# Antibody Fv variants against the exodeoxyribonuclease 7 small subunit

The target is the exodeoxyribonuclease 7 small subunit from Chromobacterium violaceum.

Target sequence: MAKAAKAPASFETALAQLEDIIQAMDSGDMPLETALASYKQGTELIKFCQGKLADAEQQLKILENNELKTLDLPNGQ

Starting Fv, numbered sequentially along each chain: VH: QVQLQESGPGLVKPSQTLSLTCSFSGFSLSVSRISVGWIRQPSGKGLEWLAHIWVDDSKYYNPSLKSRLTISKDTSKNQVSLKITSVTAADTAVYFCARLNSFFLYFDSWGQGTLVTVSS VL: DIQMTQSTSSLSASVGDRVTITCRASQSVDDKLNWYQQKPGKAVKLLIYWASNRFSGVPSRFSGSGSGTDYTLTISSLQQEDFATYFCQQSDYLPFTFGQGTKLEIK

Predicted structure:
């Protein structure tokens, strides 16, 4: 048997799970214990999303550094 | 107004492939935070989950039928399809499609179901 | 597979009665237990999710409780429209599994 709930494989799936948590909390009928459990899991989803964004930013900085090294050549004009 | 509707052949002969289509409205798989799945119910019996598919094309199948099941989606038509190969009388059931919540994993909107009978 | 057992297949009751339907899992499902209502010719309705959370639009007479392996659905004052079959479902592990159902009939 495999756990039905798994760490999301993608940023988009994690965002969908976060949106579902937020929607359920906004309905106003969630018991406190469920709200706390959902908040804890939502925090882990936020950390996952932040990691994916940091990875993407790092890849962009690598590309920019390669472009900047090329442009940093002395201008003799 | 979320609505789902199953479409199927009604009658299928043993050993043939059963093809089902779920058409839905009121949500879209392309931008939605949900999944669509298939559940069946033999006459007078309990419900059995078959498969579900996510917007990122992740697919999950009941291990008891996994080799016979294929789930797919057509996001432009708001459709999800299920094929079951090599059917027998044990596959006679009412087939439902339903929307699966991505976090809580409940089925919050169901179609009315379509009866499929496997008979020679 | 996690077997879900509803020990009562049929239950007779009258309008106004308090009714309790039970569901037992073969192992803990960590409160990931949902309840559904099924009537002939009608779409299945979600009532309760994660053991005790009432789904949007579900009347307050429906409540769920339990933990671990033992769960209950309670209808505090039966109405005419509540005569139906009720199913539990666990969502902790794949495959998702359902109880066999408890048919609630008019006495």
């Amino acid at each position: 048997m495999a756990k039905a709930a798994k760490a999301p494989a993608s940023f988009e799936t994690a965002l969908a799970q976060l949106e579902d948590i937020i929607q359920a909390m906004d309905s106003g009928d969630m018991p406190l214990e469920t709200a706390l459990a959902s908040y804890k899991q939502g925090t882990e989803l936020i950390k996952f999303c932040q990691g994916k964004l940091a990875d993407a930013e790092q890849q962009l900085k690598i590309l920019e550094n390669n472009e900047l090294k090329t442009l940093d050549l002395p201008n003799g004009q | 107004q979320v609505q789902l509707q199953e479409s199927g052949p009604g009658l299928v002969k043993p050993s043939q492939t059963l093809s089902l289509t779920c058409s839905f409205s009121g949500f879209s798989l392309s931008v939605s935070r949900i999944s669509v799945g298939w559940i069946r119910q033999p006459s007078g019996k309990g419900l059995e989950w078959l498969a579900h598919i996510w917007v990122d094309d992740s697919k999950y199948y009941n291990p008891s039928l996994k080799s016979r099941l294929t789930i797919s989606k057509d996001t432009s038509k708001n459709q999800v399809s299920l094929k079951i190969t090599s059917v027998t009388a044990a596959d006679t059931a009412v087939y439902f499609c339903a929307r699966l919540n991505s976090f809580f994993l409940y089925f919050d909107s169901w179609g009315q179901g379509t009866l499929v009978t496997v008979s020679s | 597979d996690i077997q879900m057992t509803q020990s009562t297949s049929s239950l007779s009751a009258s309008v106004g009665d308090r009714v309790t339907i039970t569901c037992r899992a073969s192992q803990s499902v960590d409160d990931k237990l949902n309840w559904y209502q099924q009537k002939p010719g009608k779409a299945v309705k979600l009532l309760i999710y994660w053991a005790s959370n009432r789904f949007s639009g579900v009347p307050s007479r429906f409540s769920g409780s339990g933990s671990g392996t033992d769960y209950t659905l309670t209808i505090s004052s039966l109405q005419q429209e509540d005569f139906a079959t009720y199913f539990c479902q666990q969502s902790d592990y794949l495959p998702f599994t359902f109880g066999q159902g408890t048919k609630l009939e008019i006495k």

Every structure and binding outcome here comes from computation, and none has been measured.

Mutant 1 is heavy Ser102Leu + light Ser52Val. Heavy Ser102, in CDR-H3, hydrogen bonds to target Asp20 and the Ala16 backbone and rests against Gln17, while light Ser52, in CDR-L2, grazes target Pro31. The prediction is about level with the starting design, which is kept. Leucine cannot make serine's side-chain hydrogen bonds, but the mutant has no reliable pose to explain why the pair costs so little.

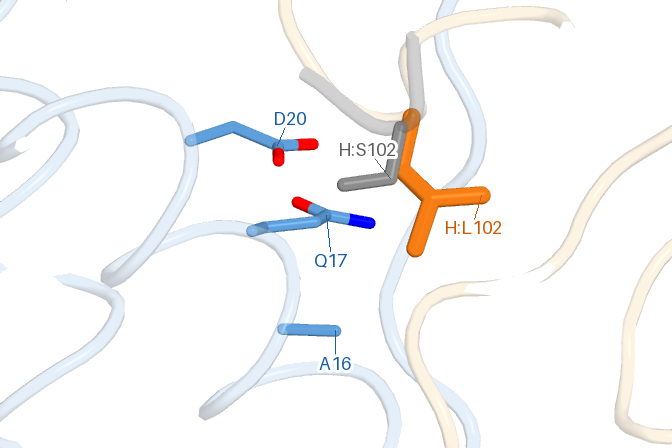
Heavy Ser102Leu beside target Ala16, Gln17 and Asp20, with the old side chain gray, the new one orange and target residues blue. These views use one predicted model apiece and draw its polar contacts as dashes; only those that persist from model to model count as bonds in the text.

Mutant 2 is heavy Asp56Arg + light Tyr93Thr. The CDR-H2 aspartate hydrogen bonds to target Thr13, and the CDR-L3 tyrosine lies along target Met1, Ala2 and Lys3. The calculation disfavors the pair and leaves its placement uncertain. Either the charge reversal or the loss of the ring could be responsible.

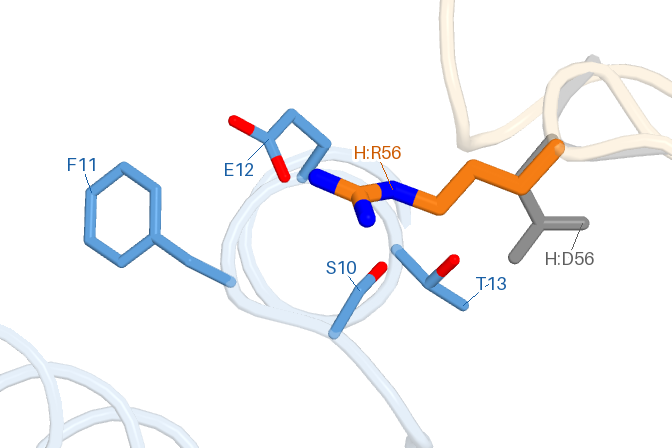
Heavy Asp56Arg, overlaid on the earlier pose, near target Ser10, Phe11, Glu12 and Thr13.

Mutant 3 is heavy Ser102Tyr + Phe103Ser. The serine bonds to target Ala16 and Asp20, and its CDR-H3 neighbor packs against target Gln17, Ile21 and Gln41. Predicted binding is essentially unchanged, so the starting design stays. Heavy Tyr102 reaches the backbone of target Lys6 and Ala7, heavy Ser103 hydrogen bonds to target Asp20, and heavy Asp56 loses its bond to target Thr13. The substitutions may offset each other, since the loop still offers a ring and a small hydroxyl side chain.

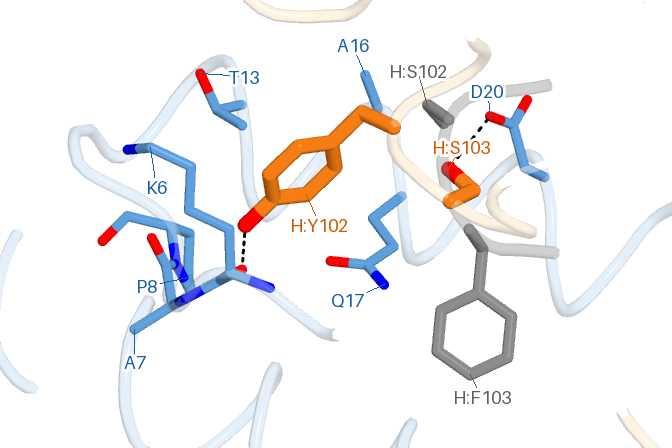
Heavy Ser102Tyr + Phe103Ser with target Lys6, Ala7, Pro8, Thr13, Ala16, Gln17 and Asp20.

Mutant 4 is heavy Asp56Ser, which changes only the residue bonded to target Thr13. By the model, it is less likely to bind than the starting design. Its contacts are unresolved, but serine is shorter and uncharged, which suggests that this site needs the reach or charge of a carboxylate.

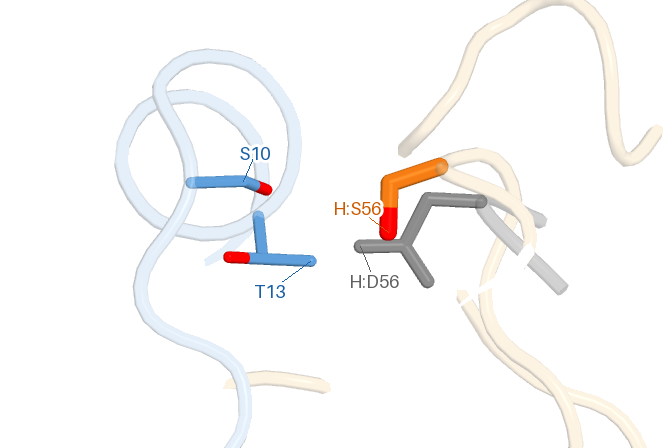
Heavy Asp56Ser beside target Ser10 and Thr13.

Mutant 5 is heavy Phe104Ile, at a CDR-H3 ring that sits against target Ala24 and Met30. It comes out behind in the prediction, with no dependable pose. Isoleucine is also hydrophobic, so this nonpolar patch probably prefers the broad, flat shape of phenylalanine.

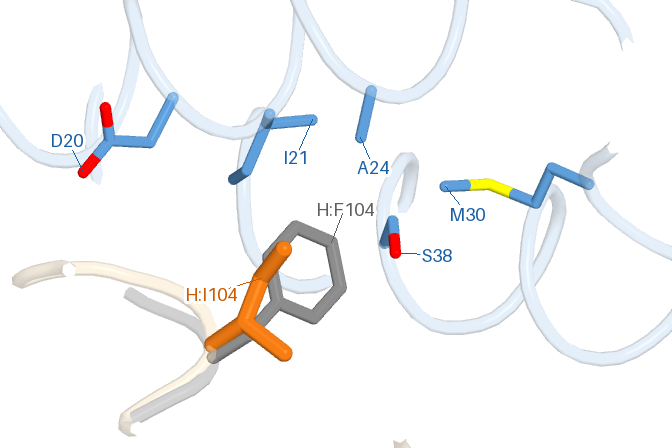
Heavy Phe104Ile, overlaid on the earlier pose, among target Asp20, Ile21, Ala24, Met30 and Ser38.

Mutant 6 is heavy Ser102Val + Phe103Ile, replacing the serine at target Ala16 and Asp20 and the ring against target Gln17, Ile21 and Gln41. The pair is expected to reduce affinity, and the model settles on no clear arrangement. Unlike mutant 3, it leaves neither a hydroxyl nor a ring at these positions, and either loss may matter.

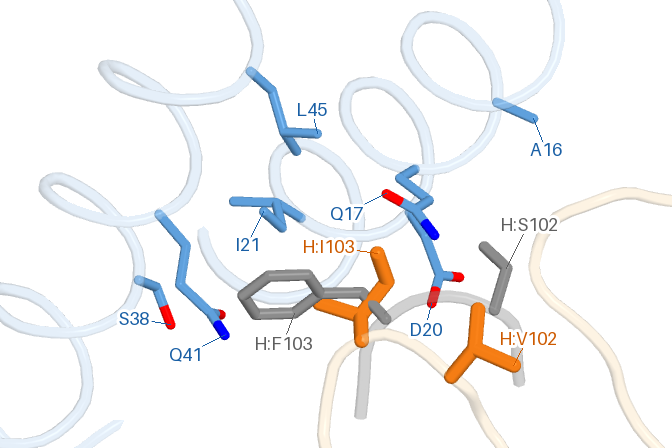
Heavy Ser102Val + Phe103Ile with target Ala16, Gln17, Asp20, Ile21 and Gln41.

Mutant 7 is heavy Phe103Tyr + light Leu94His. The phenylalanine contacts target Gln17, Ile21 and Gln41, while the CDR-L3 leucine touches target Ala4 and pairs backbone to backbone with Ala2. The calculation favors this mutant, which becomes the best design so far. Both new residues keep the old contacts, and elsewhere heavy Val55 now meets target Glu12 and light Ser56 meets target Ser27. Tyrosine's hydroxyl may suit the nearby glutamines while its ring preserves the packing, but the gain cannot be assigned to either substitution.

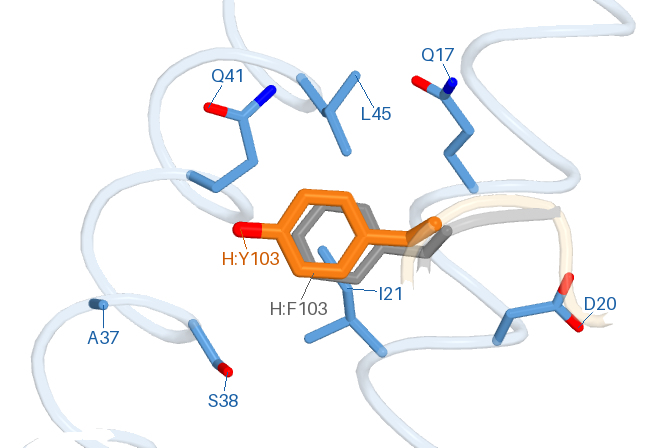
Heavy Phe103Tyr among target Gln17, Asp20, Ile21, Ser38 and Gln41.

Mutant 8 adds heavy Ser102Arg to mutant 7, where the serine hydrogen bonds to target Ala16, Gln17 and Asp20. It falls far behind in the prediction, and no convincing pose emerges. Although target Asp20 offers an opposite charge, arginine probably cannot reproduce serine's close bonds to the helix. Size alone is an incomplete explanation, since leucine and tyrosine are tolerated in the earlier pairs.

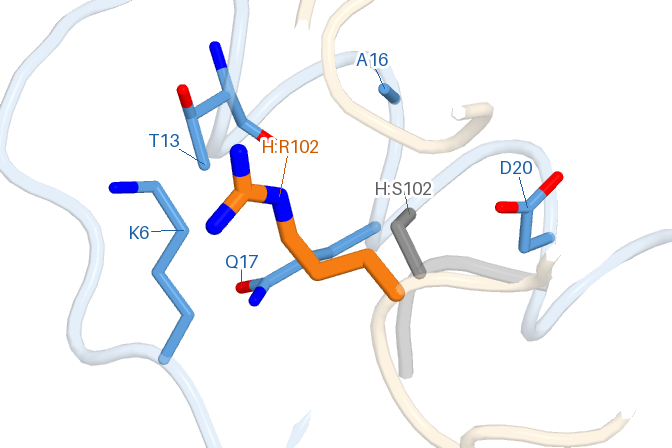
Heavy Ser102Arg, overlaid on the earlier pose, near target Lys6, Thr13, Ala16, Gln17 and Asp20.

Mutant 9 is heavy Val55Ser + Ser102Glu. The CDR-H2 valine leans on target Glu12 and Ala16, and the serine bonds to target Ala16, Gln17 and Asp20. The model rates this mutant less likely to bind than mutant 7 and cannot place it reliably. Glutamate may be repelled by target Asp20, and losing the valine's packing could also contribute.

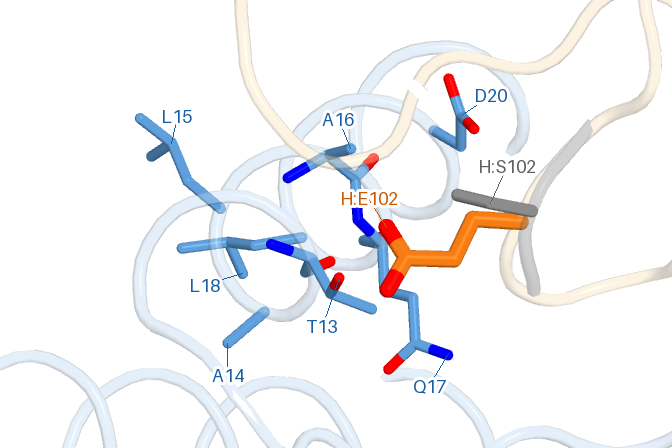
Heavy Ser102Glu, overlaid on the earlier pose, beside target Thr13, Ala16, Gln17 and Asp20.

Mutant 10 is heavy Tyr103Leu, at the ring lying against target Gln17, Ile21 and Gln41. It is strongly disfavored by the calculation, and its contacts remain uncertain. Leucine presumably cannot cover the same surface, and here there is no new ring at heavy position 102 to compensate, as there may be in mutant 3.

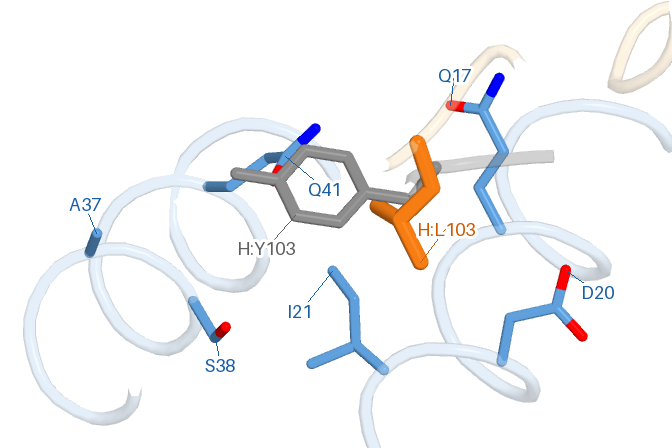
Heavy Tyr103Leu with target Gln17, Asp20, Ile21, Ala37, Ser38 and Gln41.

Mutant 11 is heavy Trp54Glu + light Arg54Lys. The CDR-H2 tryptophan packs against target Lys6, and the CDR-L2 arginine forms a salt bridge with target Asp29. Together the substitutions are expected to reduce affinity sharply, and no trustworthy pose is available. Both new charges complement those target residues, so the likelier costs are the lost indole surface or arginine's bonding geometry.

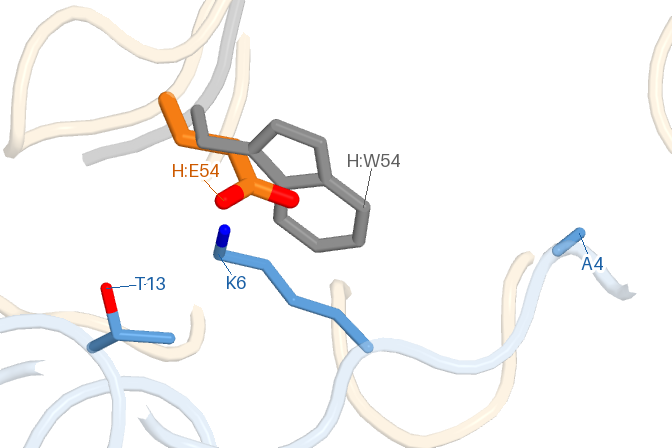
Heavy Trp54Glu, overlaid on the earlier pose, near target Ala4, Lys6 and Thr13.

Mutant 12 is heavy Ser58Thr, at a CDR-H2 residue that hydrogen bonds to target Lys6. The calculation shows no clear preference, and mutant 7 remains the best design so far. Threonine only brushes the lysine, which suggests that the serine's bond contributes little.

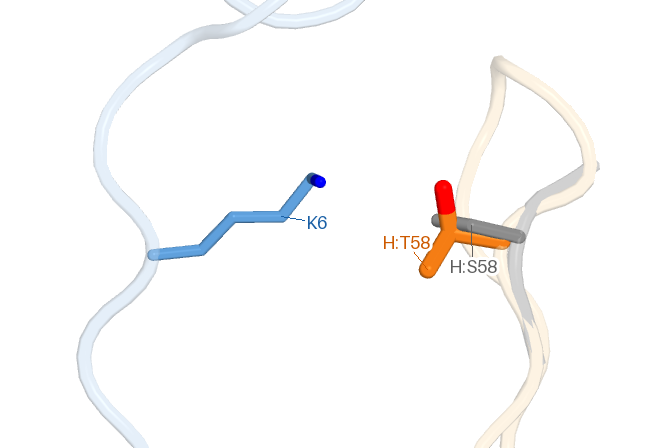
Heavy Ser58Thr beside target Lys6.

Mutant 13 is heavy Asp56Ala + light Tyr93Ile. In the best design so far, the aspartate forms a salt bridge with target Lys6 as well as bonding to Thr13, and the tyrosine covers target Met1 through Lys3. By the model, binding becomes far less likely, with no well-defined complex. Alanine can make neither polar interaction and isoleucine lacks the ring, so both may share the cost.

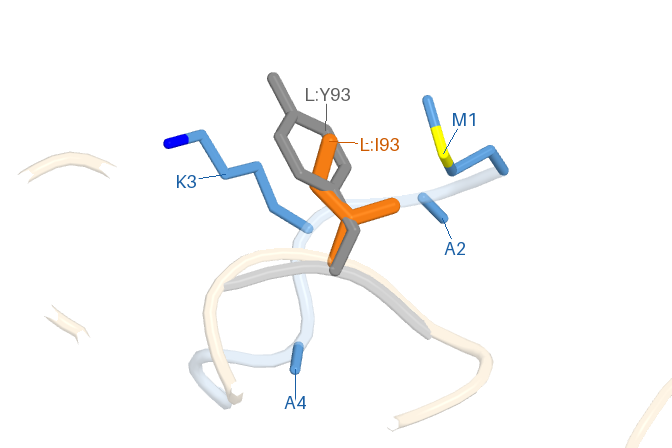
Light Tyr93Ile, overlaid on the earlier pose, with target Met1, Ala2, Lys3 and Ala4.

Mutant 14 is heavy Asp56Pro + light Asp92Tyr. Heavy Asp56 engages target Lys6 and Thr13, while light Asp92, in CDR-L3, makes a salt bridge with target Lys3 and a backbone bond with Ala4. The pair comes out far behind mutant 7 in the prediction. Its geometry is uncertain, but removing acidic partners from both lysines is a plausible cause, and proline may also distort CDR-H2.

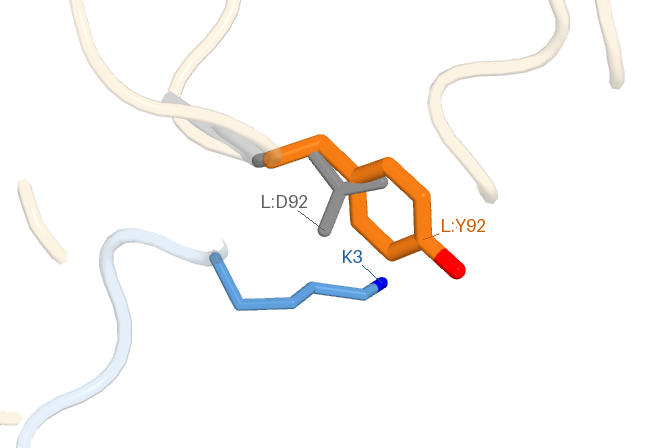
Light Asp92Tyr, overlaid on the earlier pose, beside target Lys3.

Mutant 15 is heavy Asp108Gln, at a CDR-H3 position in marginal contact with target Gln23. The substitution is expected to enhance affinity and is carried forward. Glutamine stays just as peripheral, and light Ser56 loses its contact with target Ser27, so the contacts do not explain the gain. Removing a negative charge near an acidic helix, or altering the base of the loop, might help.

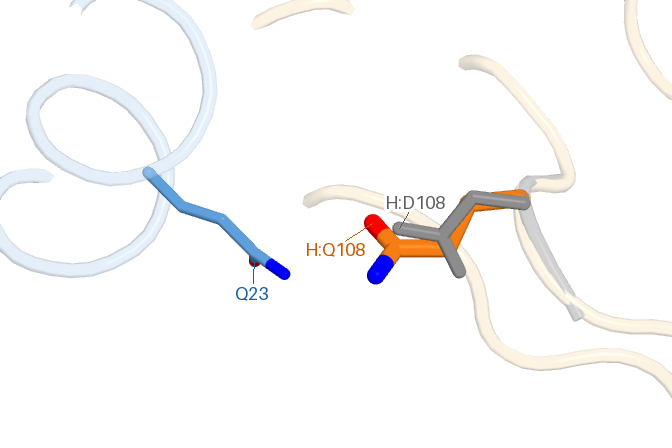
Heavy Asp108Gln beside target Gln23.

Mutant 16 adds heavy Ser35Val + Ser58Asp to mutant 15. Heavy Ser35, in CDR-H1, has no consistent target contact, and heavy Ser58 hydrogen bonds to target Lys6. The pair comes out ahead in the prediction and is kept. The aspartate now forms a salt bridge with the lysine, heavy Trp54 gains packing against target Thr13, and the valine still makes no lasting contact. The charge pair is an appealing explanation, although an indirect effect of the valine cannot be excluded.

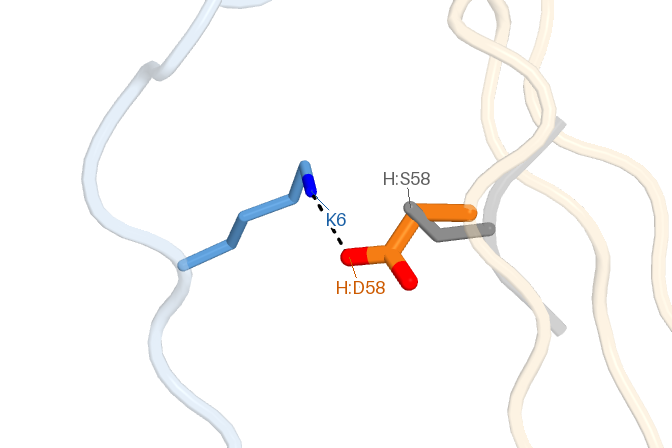
Heavy Ser58Asp beside target Lys6.

The best design overall is mutant 16, which carries heavy Ser35Val + Ser58Asp + Phe103Tyr + Asp108Gln and light Leu94His. The calculation favors it over the start by a wide margin and models its interface with confidence.

Final Fv: VH: QVQLQESGPGLVKPSQTLSLTCSFSGFSLSVSRIVVGWIRQPSGKGLEWLAHIWVDDDKYYNPSLKSRLTISKDTSKNQVSLKITSVTAADTAVYFCARLNSYFLYFQSWGQGTLVTVSS VL: DIQMTQSTSSLSASVGDRVTITCRASQSVDDKLNWYQQKPGKAVKLLIYWASNRFSGVPSRFSGSGSGTDYTLTISSLQQEDFATYFCQQSDYHPFTFGQGTKLEIK

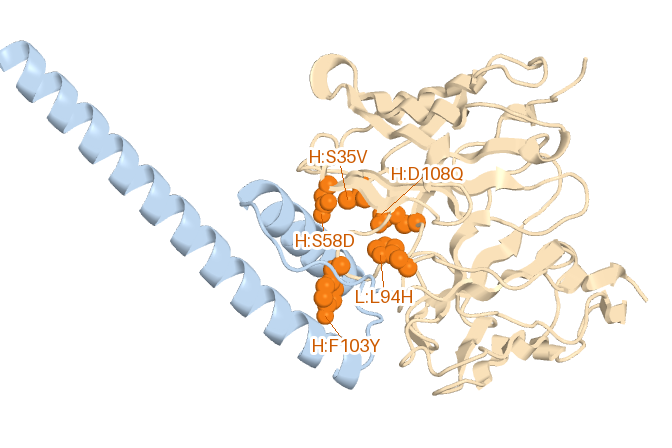
The whole final complex, with the target pale blue, the binder pale orange and side chains that differ from the start as orange spheres.

Against this target's helices, the predictions favor a CDR-H3 that combines close hydrogen bonding with aromatic packing. Heavy Ser102 bonds to target Ala16, Gln17 and Asp20, heavy Tyr103 lies against target Ile21 and Gln41, and heavy Phe104 covers target Ala24, Met30 and Thr34. Neutral glutamine is preferred to aspartate at heavy 108. Heavy Arg33, heavy Arg99 and light Arg54 pair with target Glu19, Asp20 and Asp29, respectively, although none is tested alone.

At the target's lysine-rich N terminus, the predictions favor acids beside aromatic rings. Heavy Asp56, Asp58 and Trp54 surround target Lys6, light Asp92 and Tyr93 meet target Lys3, and light His94 makes a backbone bond with target Ala2. Of these, heavy Asp56 has the most direct support, since the case for the others rests on paired substitutions.

The clearest things to avoid, by the model, are removing the carboxylate at heavy 56, trading the rings at heavy 103 or 104 for aliphatic side chains, and placing arginine at heavy 102.